The target is a bacterial UPF0033 domain-containing protein.

Target sequence: MREGTRDPLRPECLFAAGDVASSAPSPVRTEARAPVDESYDAGDLGCGELVLELRARLAELAPREVLLVTARDPAAPVDLPAWCGLTGHTLVAARPPEYWIRKKEPSL

Starting minibinder: EKSLLDELEELLKKAKNADPDEVSDIKKEVKNVAKDHDDSDLQELVDDMAGGDDDDDGGMSQEQLLAFVSLTYKFAKARAR

Predicted structure:
């Protein structure tokens, strides 16, 4: 399979970050290899309503468990990473329309 | 007679133009607006995004403030008909 095919389905979005030479031995891709503990298809639900659903679903997960969200709102590529940063959840991977969100650790 | 949406829209404009030293004040204004409205979902979402009052130690950046106010506004807009 050649790289120059210009097929957007090739895994260019899987490792565009280029995080080499880190102490993490295998996660040259921090993408969709993480286990998924729960899946939620939001369809084209707007991000205002979407974050309420994410809150409810993440509340049912244990810390470090991963929610796979499918979100087709055009704002999701901006809003979901922002929401994760604000709440402290981890956006483990994003390949629109799919987003892997890991529930944060509780504060001590 | 300001509605929740009107108040949040004003705060969004402030957030877009906020200096770093205004971030904490605008964040507090958003939290106060949420407390003044009897909508537990709004209050919980705002608490999730803004954290406790201890955020001054780690600080919310201007970019995070903008995202915070924007998402709060989008939620309020979705709840309004």
């Amino acid at each position: 399979m050649r790289e120059g095919t210009r097929d957007p389905l090739r895994p260019e979005c899987l490792f565009a970050a280029g995080d080499v030479a880190s102490s993490a031995p295998s996660p040259v891709r921090t993408e969709a290899r993480a286990p998924v503990d729960e899946s939620y298809d939001a369809g084209d639900l707007g991000c205002g309503e979407l974050v309420l659903e994410l809150r409810a679903r993440l509340a049912e997960l244990a810390p470090r468990e991963v929610l796979l969200v499918t979100a087709r709102d055009p704002a999701a590529p901006v809003d979901l990473p922002a929401w994760c940063g604000l709440t402290g959840h981890t956006l483990v991977a994003a390949r629109p329309p799919e987003y892997w969100i890991r529930k944060k650790e509780p504060s001590l | 007679e300001k509605s929740l949406l009107d108040e949040l829209e004003e705060l969004l404009k402030k957030a877009k133009n906020a200096d770093p030293d205004e971030v904490s004040d605008i964040k507090k204004e958003v939290k106060n607006v949420a407390k003044d409205h009897d909508d537990s979902d709004l209050q919980e979402l705002v608490d999730d995004m803004a954290g406790g009052d201890d955020d001054d130690d780690g600080g919310m950046s201007q970019e995070q403030l903008l995202a915070f106010v924007s998402l709060t506004y989008k939620f309020a807009k979705a709840r309004a008909r």

All structures and changes in binding described here are computed predictions, not experimental observations.

## Candidate 1

After D36N+E44G+F68M+S70N, the binder is predicted to hold the target more tightly than the starting design does. Glycine at binder position 44, in helix 3, gives up a salt bridge to target R55, so that pairing appears dispensable. In helix 4, M68 rests on target L86 as the phenylalanine did, and N70 grazes target D79. N36 makes no lasting contact. No single replacement can be credited, and all four enter the working design.

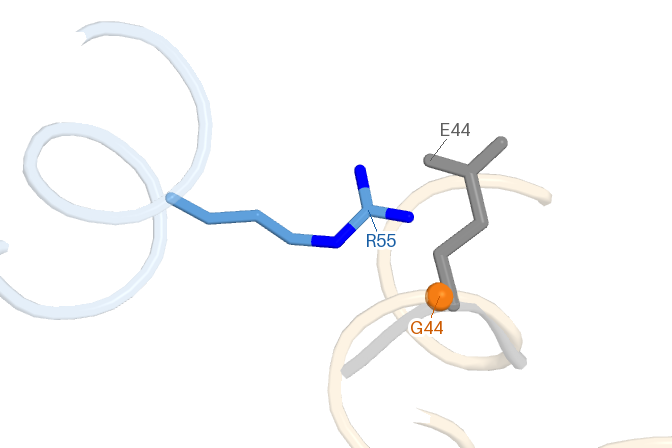
Binder replacement E44G beside target R55, with the old side chain in gray, the new in orange and target residues in blue. The close-ups each come from a single predicted structure, whose polar contacts are dashed; a bond that most other predictions lack is treated as absent in the text.

## Candidate 2

Checked in silico, D41A+D53M looks like a downgrade. Binder A41 still meets target L52, while loop residue M53 reaches target S107, where aspartate had no steady partner. Binder helix 4 also resettles: F75 leaves target L52 for C47 and V51, L71 gains target A82, and A78 loses target E49. These exchanges may be unfavorable, and the pair is dropped.

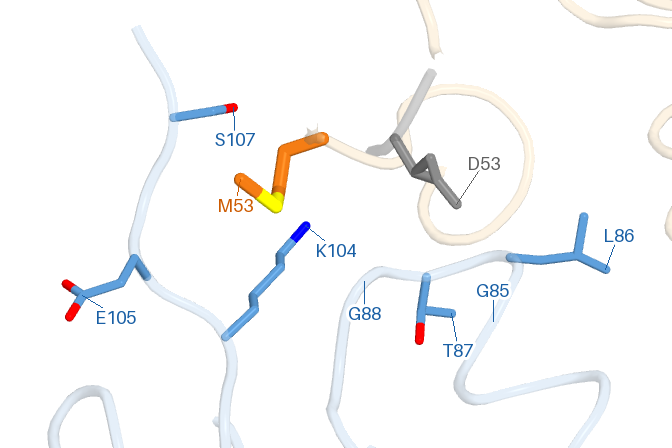
Binder replacement D53M with target residues G85 to G88, K104, E105 and S107.

## Candidate 3

With D53V+R81Q, the modelled binder engages the target more readily. Binder V53 lies against target L86, and its neighbor G52 gains a backbone-to-backbone hydrogen bond to the same leucine. A compact nonpolar side chain plausibly suits this spot better than a carboxylate. Terminal Q81 has no stable contact, although its contribution cannot be separated. Both replacements are kept.

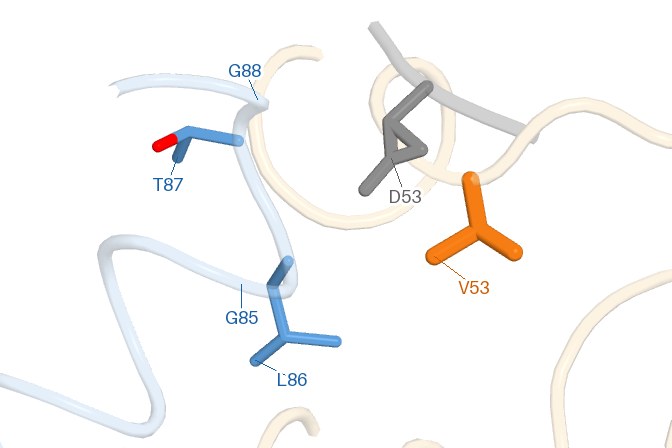
Binder replacement D53V with target G85, L86, T87 and G88.

## Candidate 4

Against the target, D38R+A67E is predicted to perform far worse than the working design. Binder loop position 38 has no steady contact either way. In helix 4, E67 brushes target A82 and L86 as alanine did, but brings a charge to a nonpolar patch. The G52 hydrogen bond disappears, and the helix 4 contacts rearrange as in candidate 2. Neither replacement is retained.

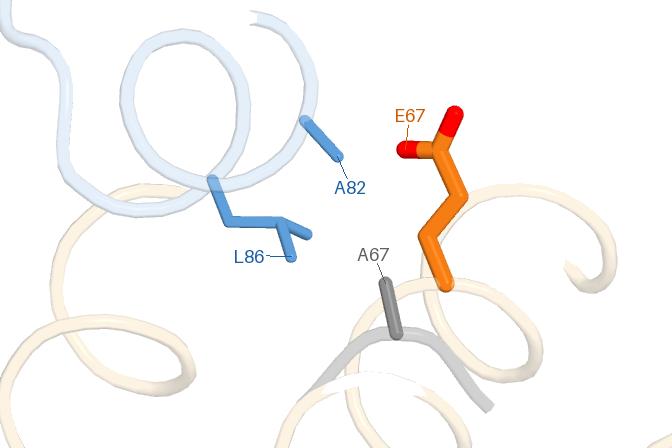
Binder replacement A67E with target A82 and L86.

## Candidate 5

After L45F+V53T+Q64W+A78V, the computed grip is much looser. Binder L45 spanned target V51, L52 and R55, whereas phenylalanine reaches only V51. The more polar T53 loses target L86, and the G52 hydrogen bond and the contact of binder D41 with target L52 also vanish. Binder W64 covers target A82, G85 and L86, and V78 keeps target E49, but these contacts apparently do not compensate. The set is rejected.

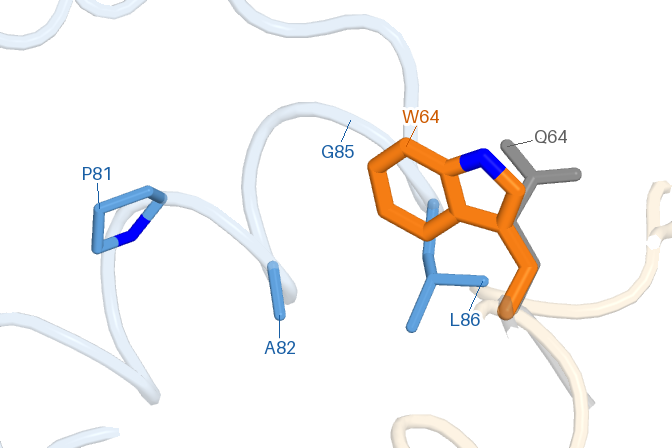
Binder replacement Q64W with target P81, A82, G85 and L86.

## Candidate 6

In silico, D6E+T72S makes little difference. These conservative replacements, in binder helices 1 and 4, have no lasting target contact before or after. The backbone of binder G44 gains a hydrogen bond to target R55, and binder Q64 settles on target L86, without a clear predicted benefit. The working design stands.

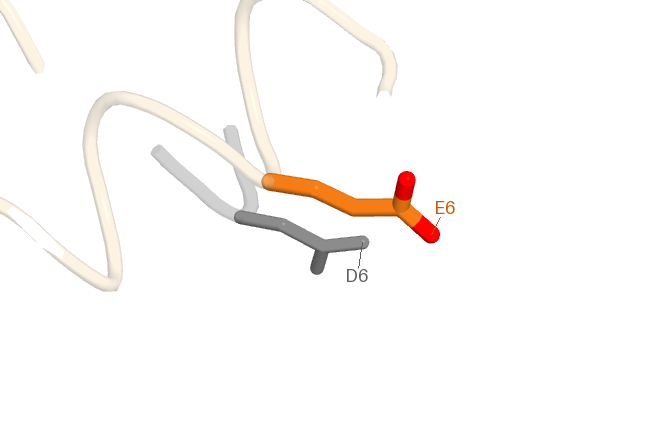
Binder replacement D6E, with no target residue near enough to be drawn.

## Candidate 7

Carrying L45F+D48N+M49R+F75M, the binder is expected to bind far less readily. Neutral N48 gives up the salt bridge to target R55, and charged R49 only skims target L86 and T87, where methionine lay against W83 and L86. The binder shifts position, bringing F45 onto target W83 and M75 onto target V51 and L52, and the G52 hydrogen bond breaks. Losing ionic and hydrophobic anchors together is a likely cause. All four replacements are discarded.

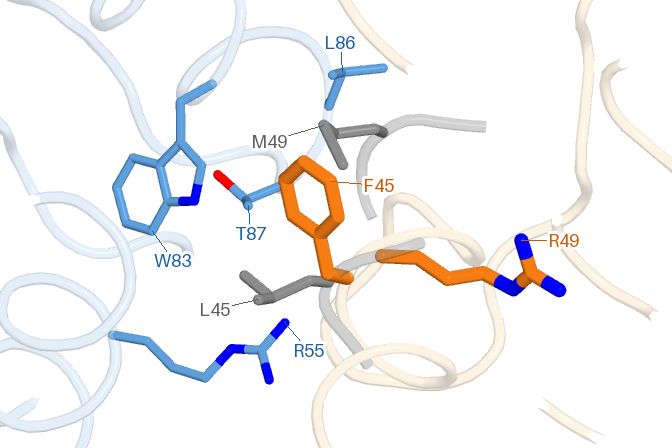
Binder replacements L45F and M49R, with the old binder overlaid on the new pose, beside target R55, W83, L86 and T87.

## Candidate 8

Against the target, E1S+D19R performs better than the working design in the prediction. Neither binder position, one at the N-terminus and one in a loop, has a steady target contact before or after. The binder becomes less acidic overall, but the contacts do not explain the gain. Both replacements are carried forward.

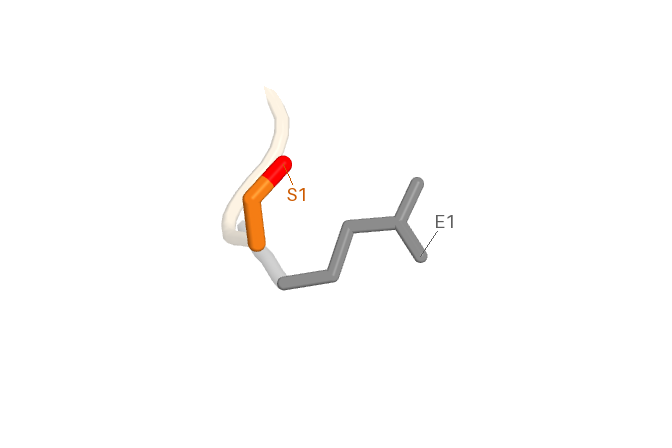
Binder replacement E1S, with no target residue within drawing range.

## Candidate 9

After F75M+R79Q, the binder is predicted to hold on more loosely. The ring of binder F75 covered target G48 and L52, while methionine keeps only G48. A broad, flat ring may better fill the space that a glycine leaves on a helix surface. Binder Q79 grazes target L52 as arginine did, and binder D48 loses its packing against target R55. The pair is set aside.

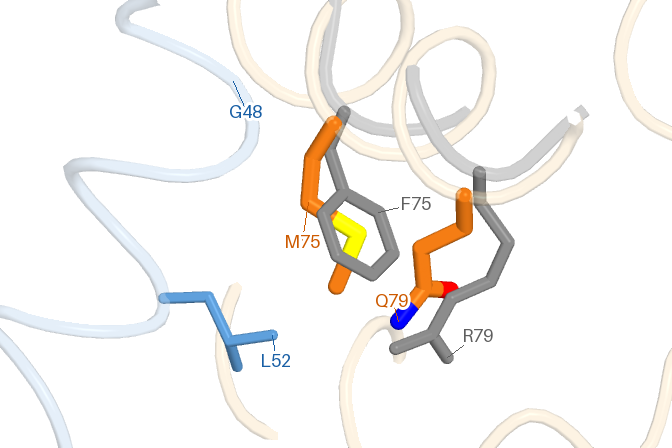
Binder replacements F75M and R79Q with target G48 and L52.

## Candidate 10

Checked computationally, L5A+A67E is a step down. Binder position 5, in helix 1, has no steady contact with either side chain. Binder E67 now presses on target A82, which alanine only brushed, and may pay a cost for shedding water there without a charged partner. The working design is unchanged.

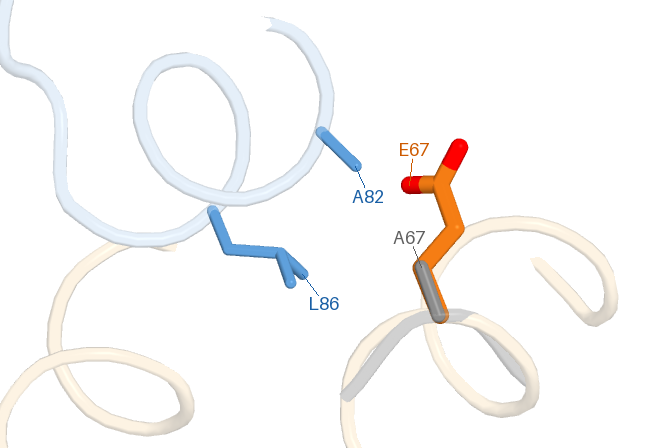
Binder replacement A67E beside target A82 and L86.

## Candidate 11

With D41M+M49I+A67M+L71I, modelled binding comes much less readily. Binder I49 keeps target L86 but loses W83, and I71 trades target D79 for A82 while retaining W83. Binder M67 also meets target A82. M41 stays on target L52, but binder L45 loses that contact, and binder K74 gains target C47. All the new side chains are nonpolar, which suggests that shape matters as well as hydrophobicity. None is adopted.

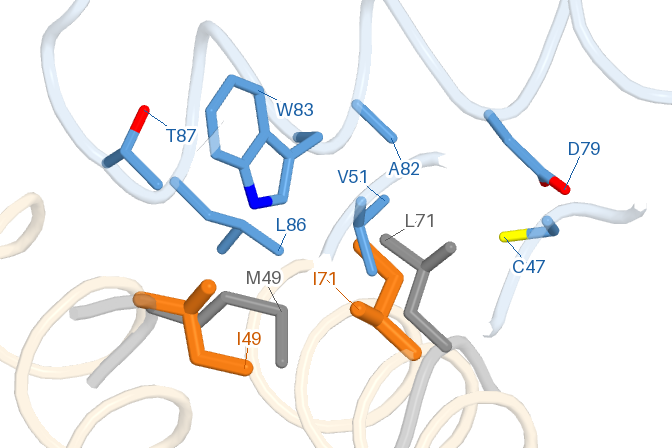
Binder replacements L71I and M49I with target C47, V51, D79, A82, W83, L86 and T87.

## Candidate 12

Against the target, E10D+N17R is computed to perform on par with the working design. Both positions lie in binder helix 1 and make no stable target contact, consistent with their tolerating a shorter acid and an added positive charge. The pair is not kept.

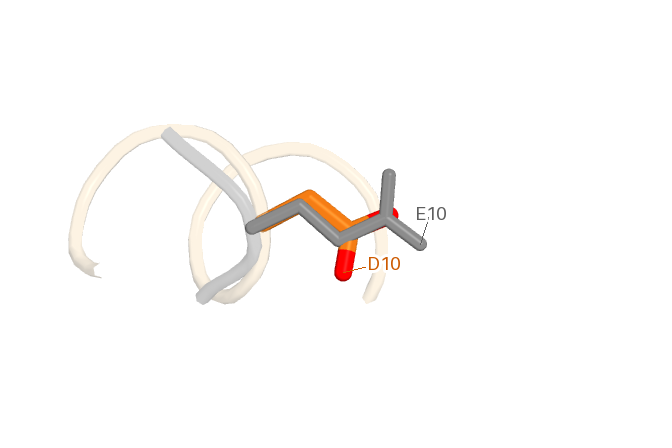
Binder replacement E10D, with no target residue close enough to show.

## Candidate 13

After D55E+S61T, the predicted hold is about as tight as before. Both binder loop residues keep their chemical character, and neither engages the target steadily. Binder D48 loses its packing on target R55 at no evident cost. The working design remains in place.

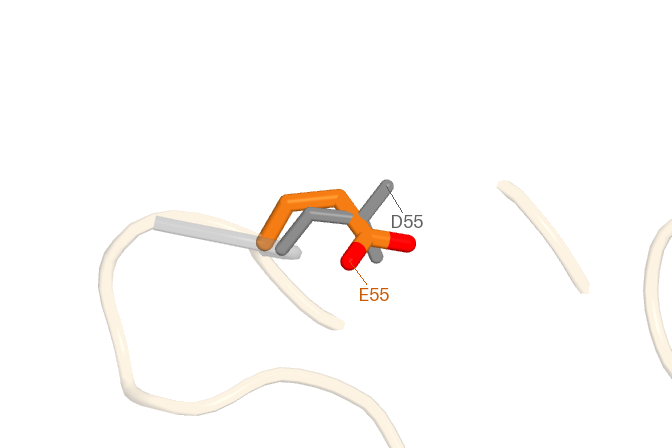
Binder replacement D55E, with no target residue near enough to appear.

## Candidate 14

In silico, G44Q+L45W+L71Y+F75M looks like a severe downgrade. No reliable bound arrangement emerges, so the new contacts cannot be described. Binder L45, L71 and F75 previously covered target G48, V51, L52, R55, D79 and W83 between them. Enlarging both leucines while removing the phenylalanine ring may spoil that fit. The set is abandoned.

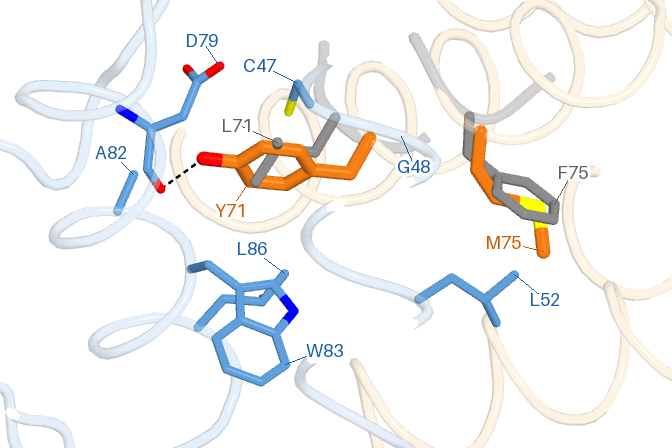
Binder replacements L71Y and F75M with target C47, G48, L52, D79, A82, W83 and L86.

## Candidate 15

Bearing D6E+A67E, the binder is expected to engage the target far less readily. Binder E6 has no steady contact, while E67 presses against target A82 and L86. As in candidate 4, the G52 hydrogen bond is lost and the helix 4 contacts rearrange. D6E was tolerated in candidate 6, which points toward A67E as the cause. Neither is kept.

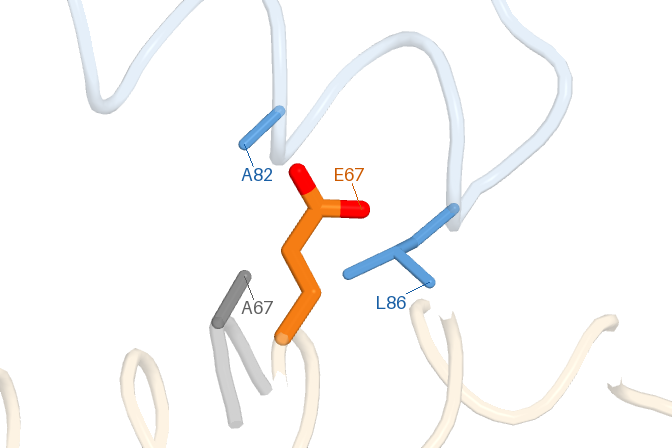
Binder replacement A67E next to target A82 and L86.

## Candidate 16

Against the target, D55E+A67E is predicted to fare much worse than the working design. Binder E55 finds no lasting partner, and E67 again lies on target A82 and L86, with the same contact changes as in candidate 15. Every candidate containing A67E loses ground whatever accompanies it, suggesting that glutamate is too large or too polar here. This pair is also dropped.

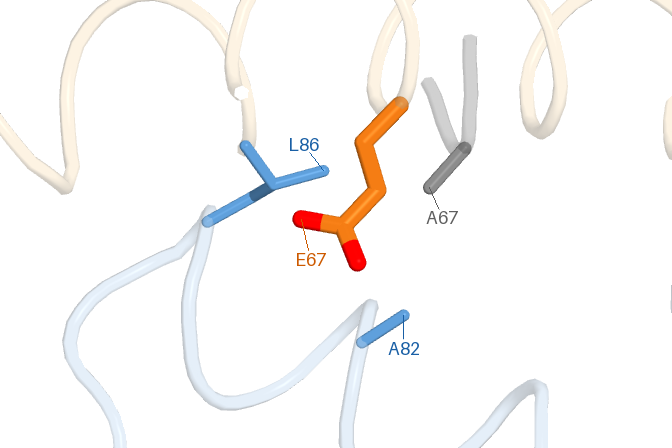
Binder replacement A67E alongside target A82 and L86.

## The final design

The best design overall is candidate 8, which carries E1S+D19R+D36N+E44G+D53V+F68M+S70N+R81Q and is predicted to bind far better than the start, with a confidently modelled interface.

Final sequence: SKSLLDELEELLKKAKNARPDEVSDIKKEVKNVAKNHDDSDLQGLVDDMAGGVDDDDGGMSQEQLLAMVNLTYKFAKARAQ

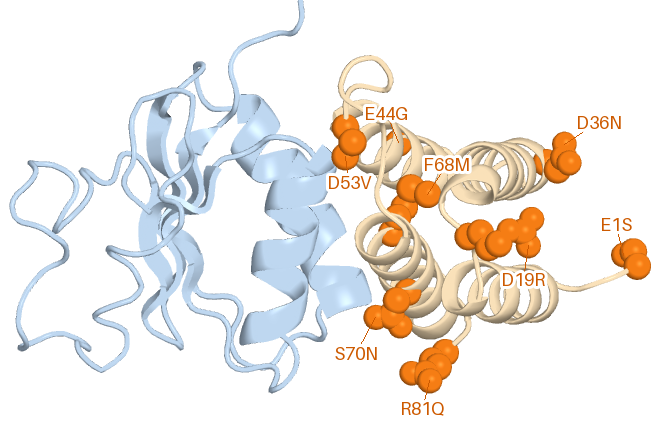
The whole final complex, with the target in pale blue, the binder in pale orange and side chains that differ from the start as orange spheres.

The predictions favor a closely fitted, mostly nonpolar face formed by binder helices 3 and 4. Leucine at 45 covers target V51, L52 and R55, and phenylalanine at 75 covers target G48 and L52. Methionine at 49 and leucine at 71 share target W83. Target L86 is met by binder M49, M68 and a compact valine at 53, and hydrogen-bonds to the backbone of binder G52.

Around this core, the favored design keeps an acid at 48 to pair with target R55 and a lysine at 74 to pair with target D79. Binder D41 rests on target L52, and binder A78 on target E49.

The predictions most consistently disfavor glutamate at binder position 67, where a small alanine suits target A82 and L86. They also argue against larger aromatics at 45, methionine at 75, and arginine or isoleucine at 49, although each of these appears only alongside other replacements.